# Mutating a minibinder against an Acidithiobacillus rhodanese domain-containing protein

Target sequence: MSHLIKEATCQQALAALGDRDSVVIDVRCQEEYALYGQIAGAHLIPWKLIRDDALVDNQHFHREVKNAVSNCKGGLGGFKLYFICGSGNRSCDAAECALDMLGDDGYEVYNVVGGIDEWVCSGLPTSPAALSA

Starting binder sequence: GPRRPPTRREEEVDTLLIGYVVKAAPYIRAKSSTPEDAAERLLDVLLRKFGDSRAVLEAARRHARMQGENVEPEPAEDPIEAVRQFWRLLEER

The two are predicted to dock like this:
């Protein structure tokens, strides 16, 4: 796992928001956005959904990740994907799934250590989330 | 300072608790006359739903730390007071 999925700090994820060869994917549930806000410029693609007071898989996760990569890149080769969640557990699973789906040709996949918890505690910016879509 | 990462089980419970708080907050706000009344209602709802005051305490502690505890005392160890702190912090946002 650690050979294929790399670790990134919140500062590296912040820098990635300004990098045209990178994408930041926030895999939290929508309810978490309501309480803690979101990272402006990140793609909101939940790994799990809350349904009937239980966590269930997002059956559209693969398609949503593919769309995010396609829509954010017009460039050649070398794309970096940074996955972030609340604390780092879900984003690790999401990163593994994305790596399997996208293959290894030209992709670097990172899990952001400490997640949104560390992002906020480090004083990094968030913006209000829109819950209605 | 660095935080101890939650276990997968703790993260799951925390996530579900957050989902329930977001769902319950409008009803609690509409039925409560003071922030203290709202906090007591929230605690009652959470304890009935989860049956585990430790989960409620840990969620309150996480939220308080995310709001920059440098100017606040340590989160309370009493579950009722921890939920009061949690509700007040939510209302201030």
């Amino acid at each position: 796992m650690s050979h294929l999925i790399k670790e990134a700090t919140c500062q590296q994820a912040l820098a990635a928001l300004g990098d045209r060869d990178s994408v930041v994917i926030d895999v939290r549930c929508q309810e978490e956005y309501a309480l803690y806000g979101q990272i402006a410029g990140a793609h909101l693609i939940p790994w799990k959904l809350i349904r009937d007071d239980a966590l269930v898989d997002n059956q559209h996760f693969h398609r949503e990740v593919k769309n995010a990569v396609s829509n954010c890149k017009g460039g050649l080769g070398g794309f970096k994907l940074y996955f972030i969640c609340g604390s780092g557990n879900r984003s690790c699973d999401a990163a593994e799934c994305a790596l399997d789906m996208l293959g290894d040709d030209g992709y670097e996949v990172y899990n952001v250590v400490g997640g949104i918890d560390e992002w906020v505690c480090s004083g990094l910016p968030t913006s209000p989330a829109a819950l209605s879509a | 300072g660095p935080r101890r990462p939650p276990t997968r089980r703790e993260e799951e419970v925390d996530t579900l608790l957050i989902g329930y708080v977001v769902k319950a907050a409008p009803y609690i706000r509409a039925k409560s006359s003071t922030p203290e009344d709202a906090a007591e209602r929230l605690l009652d709802v959470l304890l009935r739903k989860f049956g585990d005051s430790r989960a409620v305490l840990e969620a309150a502690r996480r939220h308080a730390r995310m709001q920059g505890e440098n100017v606040e005392p340590e989160p309370a160890e009493d579950p009722i007071e921890a939920v009061r702190q949690f509700w007040r912090l939510l209302e201030e946002r």

All structures and binding effects described here are computed predictions, and none has been tested experimentally.

## A25Y/M66R

A25Y/M66R is computed to be neutral, so the starting design remains the current lead. On the binder's helix 3, M66 rests against target Y36 and V120. Arginine keeps the tyrosine contact but trades the valine for a salt bridge to target D117, perhaps an even exchange. Position 25, on helix 1, makes no consistent contact as either alanine or tyrosine.

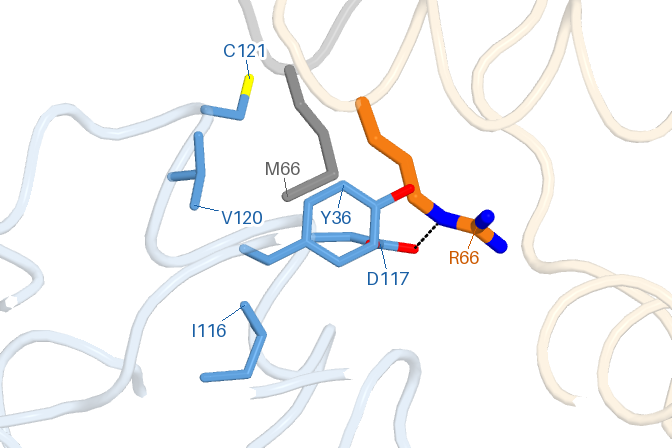
M66R beside target Y36, D117 and V120, with the old side chain in gray, the new one in orange and target residues in blue. Here and below, any dashes link polar atoms that lie close in one sampled model; only those that persist from model to model count as bonds in the text.

## P6V/M66R

Pairing P6V with M66R leaves predicted binding essentially unchanged. In the binder's opening loop, valine lies against target S87 and keeps the backbone hydrogen bond to target N89, just as proline does. R66 again pairs with target D117, and here also hydrogen-bonds to target S87. Binder E11 shifts its hydrogen bonding to the backbone of target S87 and R90.

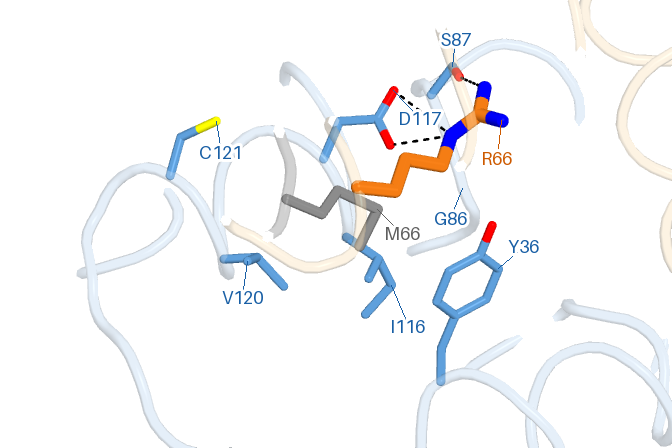
M66R with target Y36, S87, D117 and V120.

## E11L/G19Y/R62P

The E11L/G19Y/R62P mutant is computed to be strongly unfavorable, and it cannot be placed reliably on the target. In the current lead, E11 on helix 1 hydrogen-bonds to target S87 and forms a salt bridge with target R90, while R62 on helix 3 pairs with target D117. Neither replacement can supply these bonds. Proline may also disrupt helix 3, and tyrosine may crowd the spot where G19 grazes target E31 and I50.

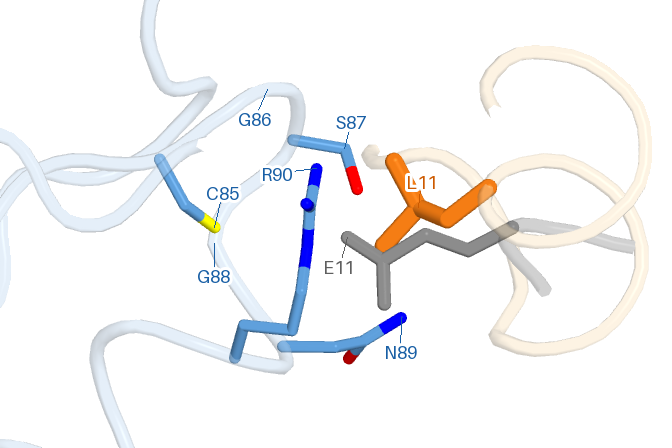
E11L laid onto the current lead's pose, near target S87, N89 and R90.

## P6N/L16F/K23Y

For P6N/L16F/K23Y, the computed effect is highly unfavorable, with no dependable bound arrangement. On helix 1 of the current lead, L16 fits against target D53, A54 and L55, and K23 pairs with that aspartate. Phenylalanine may be too bulky, tyrosine removes the positive charge, and asparagine could loosen the loop beside target S87. Their separate effects are unknown.

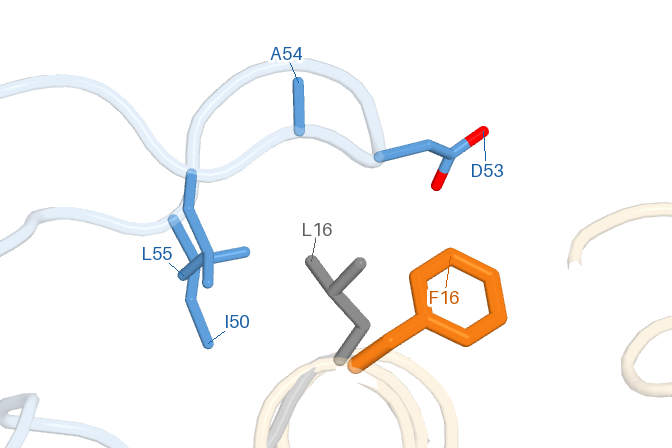
L16F among target I50, D53, A54 and L55.

## R62H/M66W

R62H/M66W makes little computed difference. Histidine, shorter than arginine and usually uncharged, only brushes target D117, and W66 has no stable contact to replace those of methionine with target Y36 and V120. Binder T15 gains a contact with target C29, but the contacts do not clearly explain why the losses are tolerated.

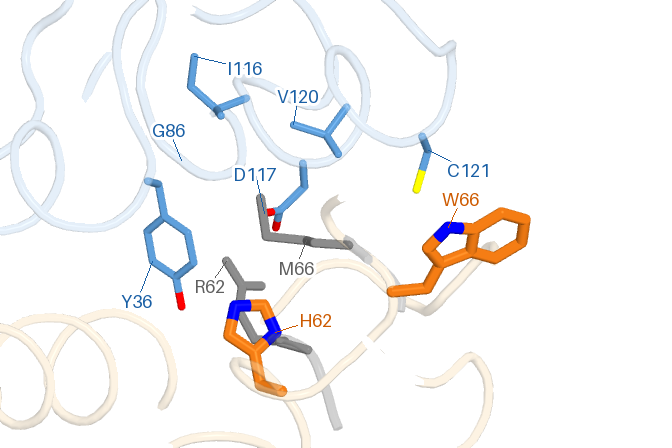
R62H/M66W with target Y36, D117 and V120.

## R3L/M66W/R93F

The R3L/M66W/R93F mutant is predicted to be on a par with the current lead. This time W66 settles against target Y36, I116 and V120. At the binder's end, F93 meets target A34 and L35, while L3 loses arginine's faint contact with target C121. Binder T15 also reaches target I50. Added hydrophobic contact evidently does not guarantee a predicted gain.

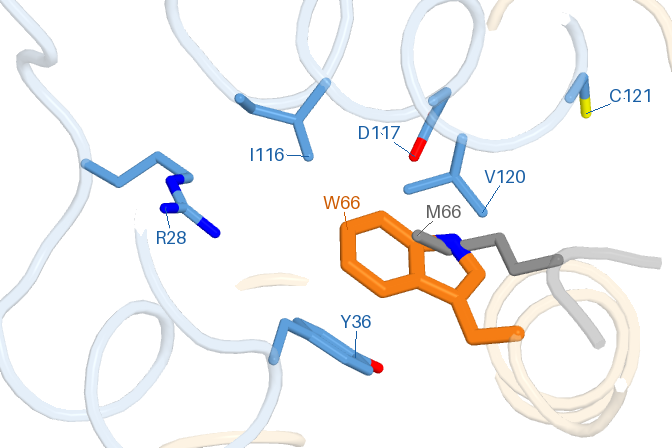
M66W alongside target Y36, I116 and V120.

## R3K/I18L/M66F

R3K/I18L/M66F is computed to be neutral. On helix 1, leucine keeps the contacts of I18 with target E32 and L35 but exchanges target Y36 for E31, suggesting that either aliphatic shape fits. F66 lies against target Y36 and D117, K3 has no lasting contact, and binder T15 again meets target I50.

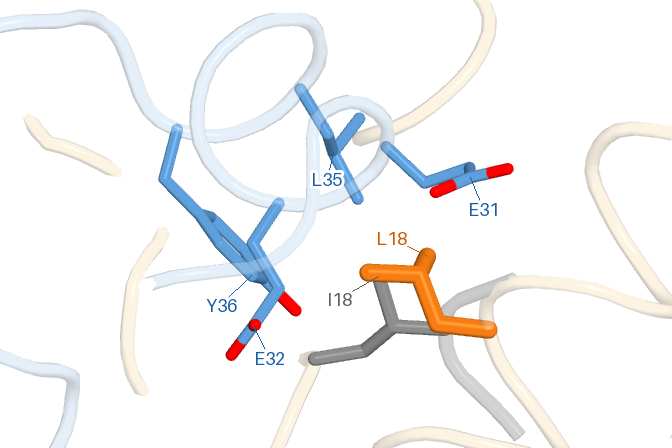
I18L facing target E31, E32, L35 and Y36.

## T7S/A55E/M66F

With T7S/A55E/M66F, predicted binding hardly moves, and the starting design is still the current lead. Loop position 7 skims target N89 before and after, and position 55 on helix 3 stays out of the interface. F66 retains target Y36 but loses V120, while binder T15 picks up target C29.

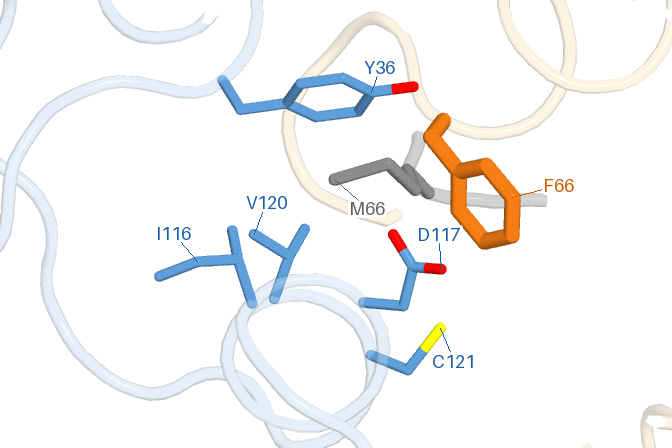
M66F near target Y36, D117 and V120.

## M66R/Q67L

M66R/Q67L is computed to be strongly favorable and becomes the current lead. R66 stays against target Y36 and forms a salt bridge to target D117. Next to it, Q67 has no steady partner, whereas leucine nestles against target L35 and Y36, a hydrophobic patch that suits a nonpolar side chain.

Because the earlier M66R mutants are neutral, L67 plausibly makes the difference. It is not tested alone, however, and the gain may need both mutations.

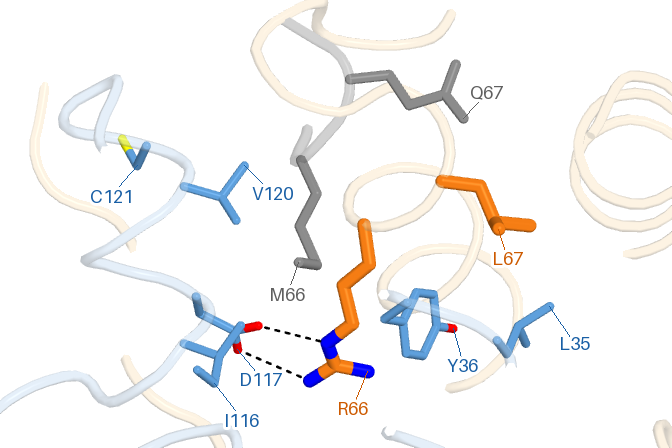
M66R/Q67L with target L35, Y36 and D117.

## P6V/R66F/L67Q

Against the new lead, P6V/R66F/L67Q is computed to be markedly unfavorable. V6 preserves the loop's contacts. F66 touches target Y36, D117 and V120 but cannot form a salt bridge, and Q67 lets go of target L35 and Y36. Undoing the helix 3 pair is the likely cost, which new contacts elsewhere, including binder V22 with target L131, do not offset.

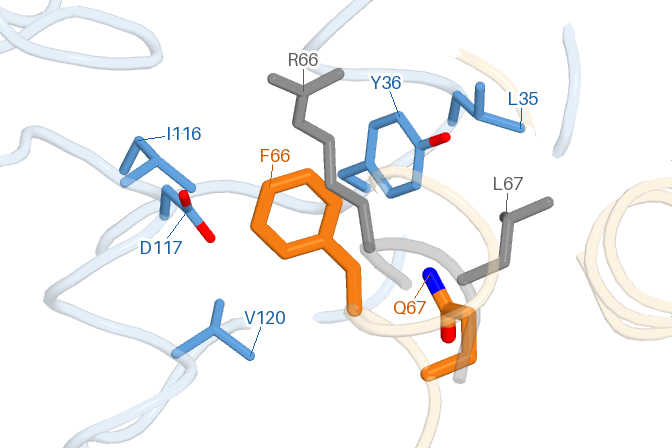
R66F/L67Q beside target L35, Y36, D117 and V120.

## K23H/H63Y/R93Y

The prediction for K23H/H63Y/R93Y is strongly unfavorable. In the current lead, H63 on helix 3 both rests on and hydrogen-bonds to target Y36, whereas the larger tyrosine contacts target L35 instead. H23 exchanges the salt bridge with target D53 for a hydrogen bond to target E31, and Y93 merely grazes target L35. Losing the bond at position 63 may matter, although this mutant does not isolate it.

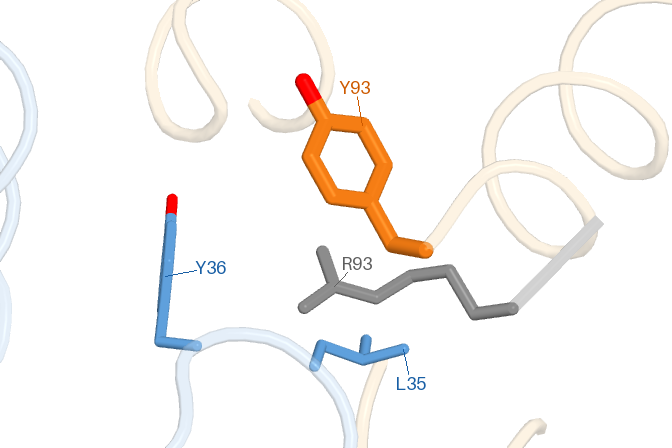
R93Y next to target L35 and Y36.

## T7L/G19V/N70I

T7L/G19V/N70I carries a large computed penalty. Each position goes from glancing to firmer contact: L7 with target K48 and R90, V19 with target E31 and I50, and loop residue I70 with target V120. Yet the binder shifts. Its R4 finds new partners, while P6 loses target S87 and N89, and R8 loses its salt bridge to target D93. The added bulk may not fit the original pose.

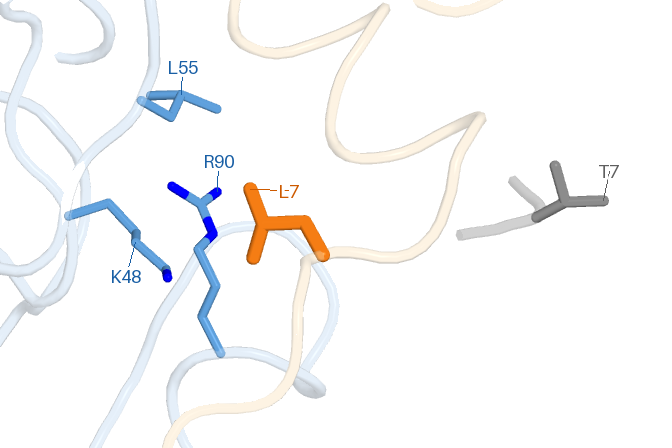
T7L near target K48, L55 and R90, with the old binder laid onto the new pose.

## L16A/R93M

L16A/R93M is computed to be very unfavorable. Alanine is too short to keep the contacts of L16 with target A54 and L55, and only skims target D53. M93 gives up arginine's slight contact with target L35 and Y36. Since that contact is marginal, the lost leucine packing seems the likelier cause.

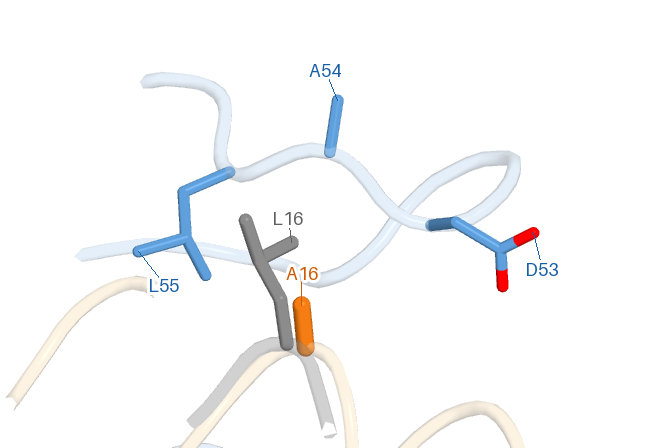
L16A opposite target D53, A54 and L55.

## K23Q/L90F

K23Q/L90F has no appreciable computed effect and is not kept. Glutamine loses the salt bridge to target D53, while phenylalanine on helix 4 contacts target L35 just as leucine does. The K23 salt bridge therefore looks dispensable, as solvent-exposed ion pairs often are.

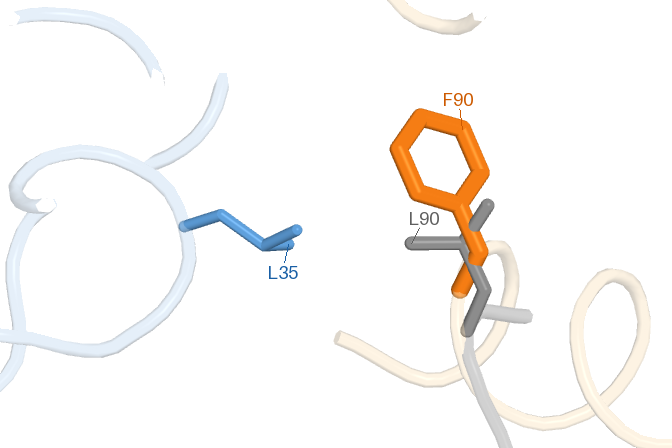
L90F beside target L35.

## T15K/L67T

T15K/L67T is computed to be sharply unfavorable, and its position on the target is uncertain. In the current lead, T15 on helix 1 sits against target C29, where a long, charged lysine may not fit. Threonine at 67 is smaller and more polar than leucine, and would probably cover target L35 and Y36 less well.

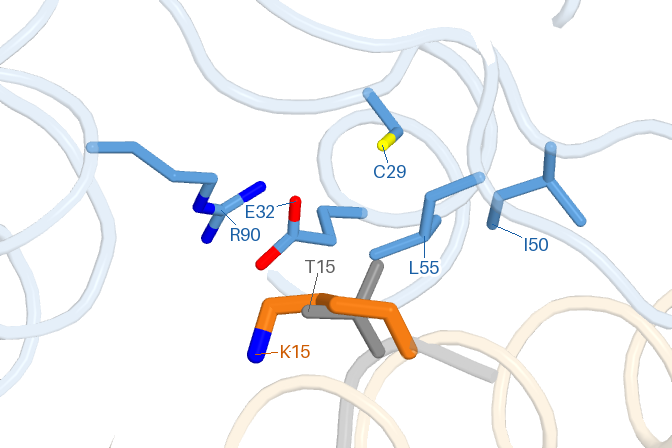
T15K among target C29, E32, I50, L55 and R90.

## P6T/R8Y/I18Y

The computed effect of P6T/R8Y/I18Y is strongly unfavorable. T6 loses target S87 and N89, Y8 cannot replace the salt bridge to target D93, and Y18 keeps target L35 but loses E31 and Y36. The binder moves, and its unchanged E11 separates from target S87 and R90. These polar contacts may depend on one another to stay aligned.

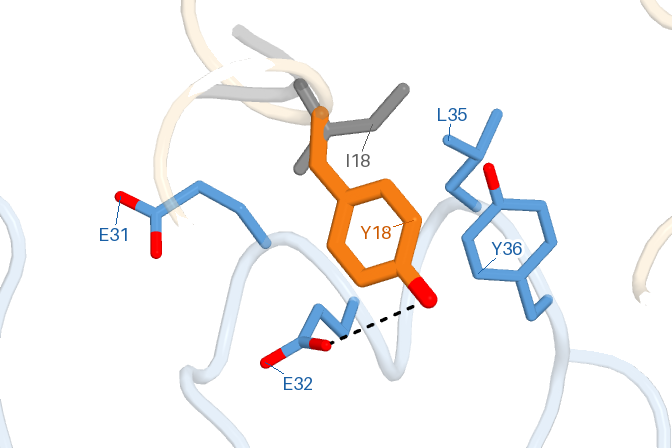
I18Y with target E31, E32, L35 and Y36.

## A25Y/V45I/E69G

A25Y/V45I/E69G is computed to be favorable and becomes the current lead. Y25 reaches target L131, offering an aromatic ring to a hydrophobic side chain that alanine does not engage. Position 45 on helix 2 remains outside the interface, and G69 gives up glutamate's contact with target V120, possibly relaxing its loop. Binder I18 adds contact with target E32 and R66 with target D117, while K23 loses its salt bridge.

Tyrosine 25 finds no partner in the neutral A25Y/M66R mutant, so its role may depend on context, and no single mutation can be credited.

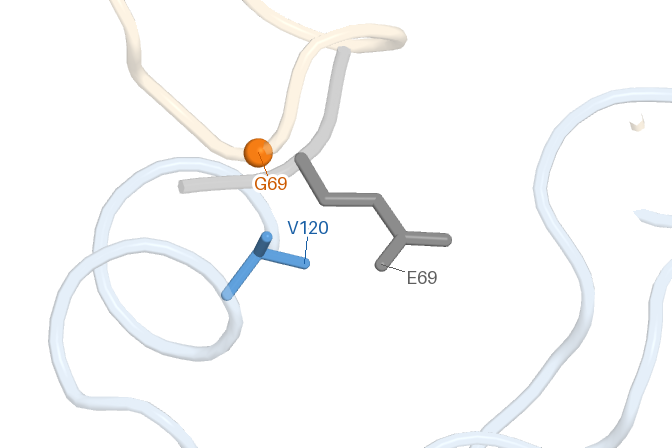
E69G near target V120.

## The resulting design

The best design carries A25Y/V45I/M66R/Q67L/E69G, a combination computed to be strongly favorable relative to the start.

Final binder sequence: GPRRPPTRREEEVDTLLIGYVVKAYPYIRAKSSTPEDAAERLLDILLRKFGDSRAVLEAARRHARRLGGNVEPEPAEDPIEAVRQFWRLLEER

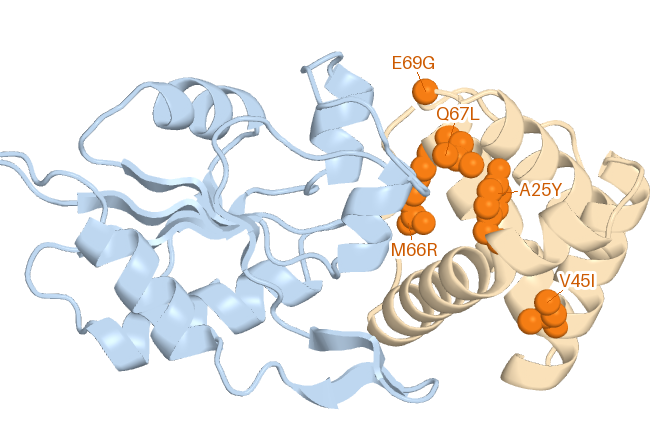
The final complex, with the target in pale blue, the binder in pale orange and side chains that differ from the start as orange spheres.

## What this target wants from a binder

The predictions favor nonpolar coverage of target L35 and Y36, supplied by binder I18, L67 and L90. Polar partners border this patch: H63 hydrogen-bonds to target Y36, and R66 pairs with target D117. Position 66 tolerates several large side chains in the starting design, but the gain appears when arginine there accompanies leucine at 67.

Along helix 1, the favored design has a small threonine at 15 against target C29, leucine at 16 against target A54 and L55, and tyrosine at 25 against target L131. It also preserves the backbone hydrogen bond between P6 and target N89, and complementary charges: R8 for target D93, E11 for target R90 and, from helix 2, K49 for target D53.

The predictions argue against removing the charges at 8 and 11, adding bulk at 15, 19 or 63, putting tyrosine at 18, resizing L16, or making 67 polar. Each warning comes from mutants with several changes, so it marks a risk without proving an individual effect. Overall, the models favor new contacts that leave the existing pose intact.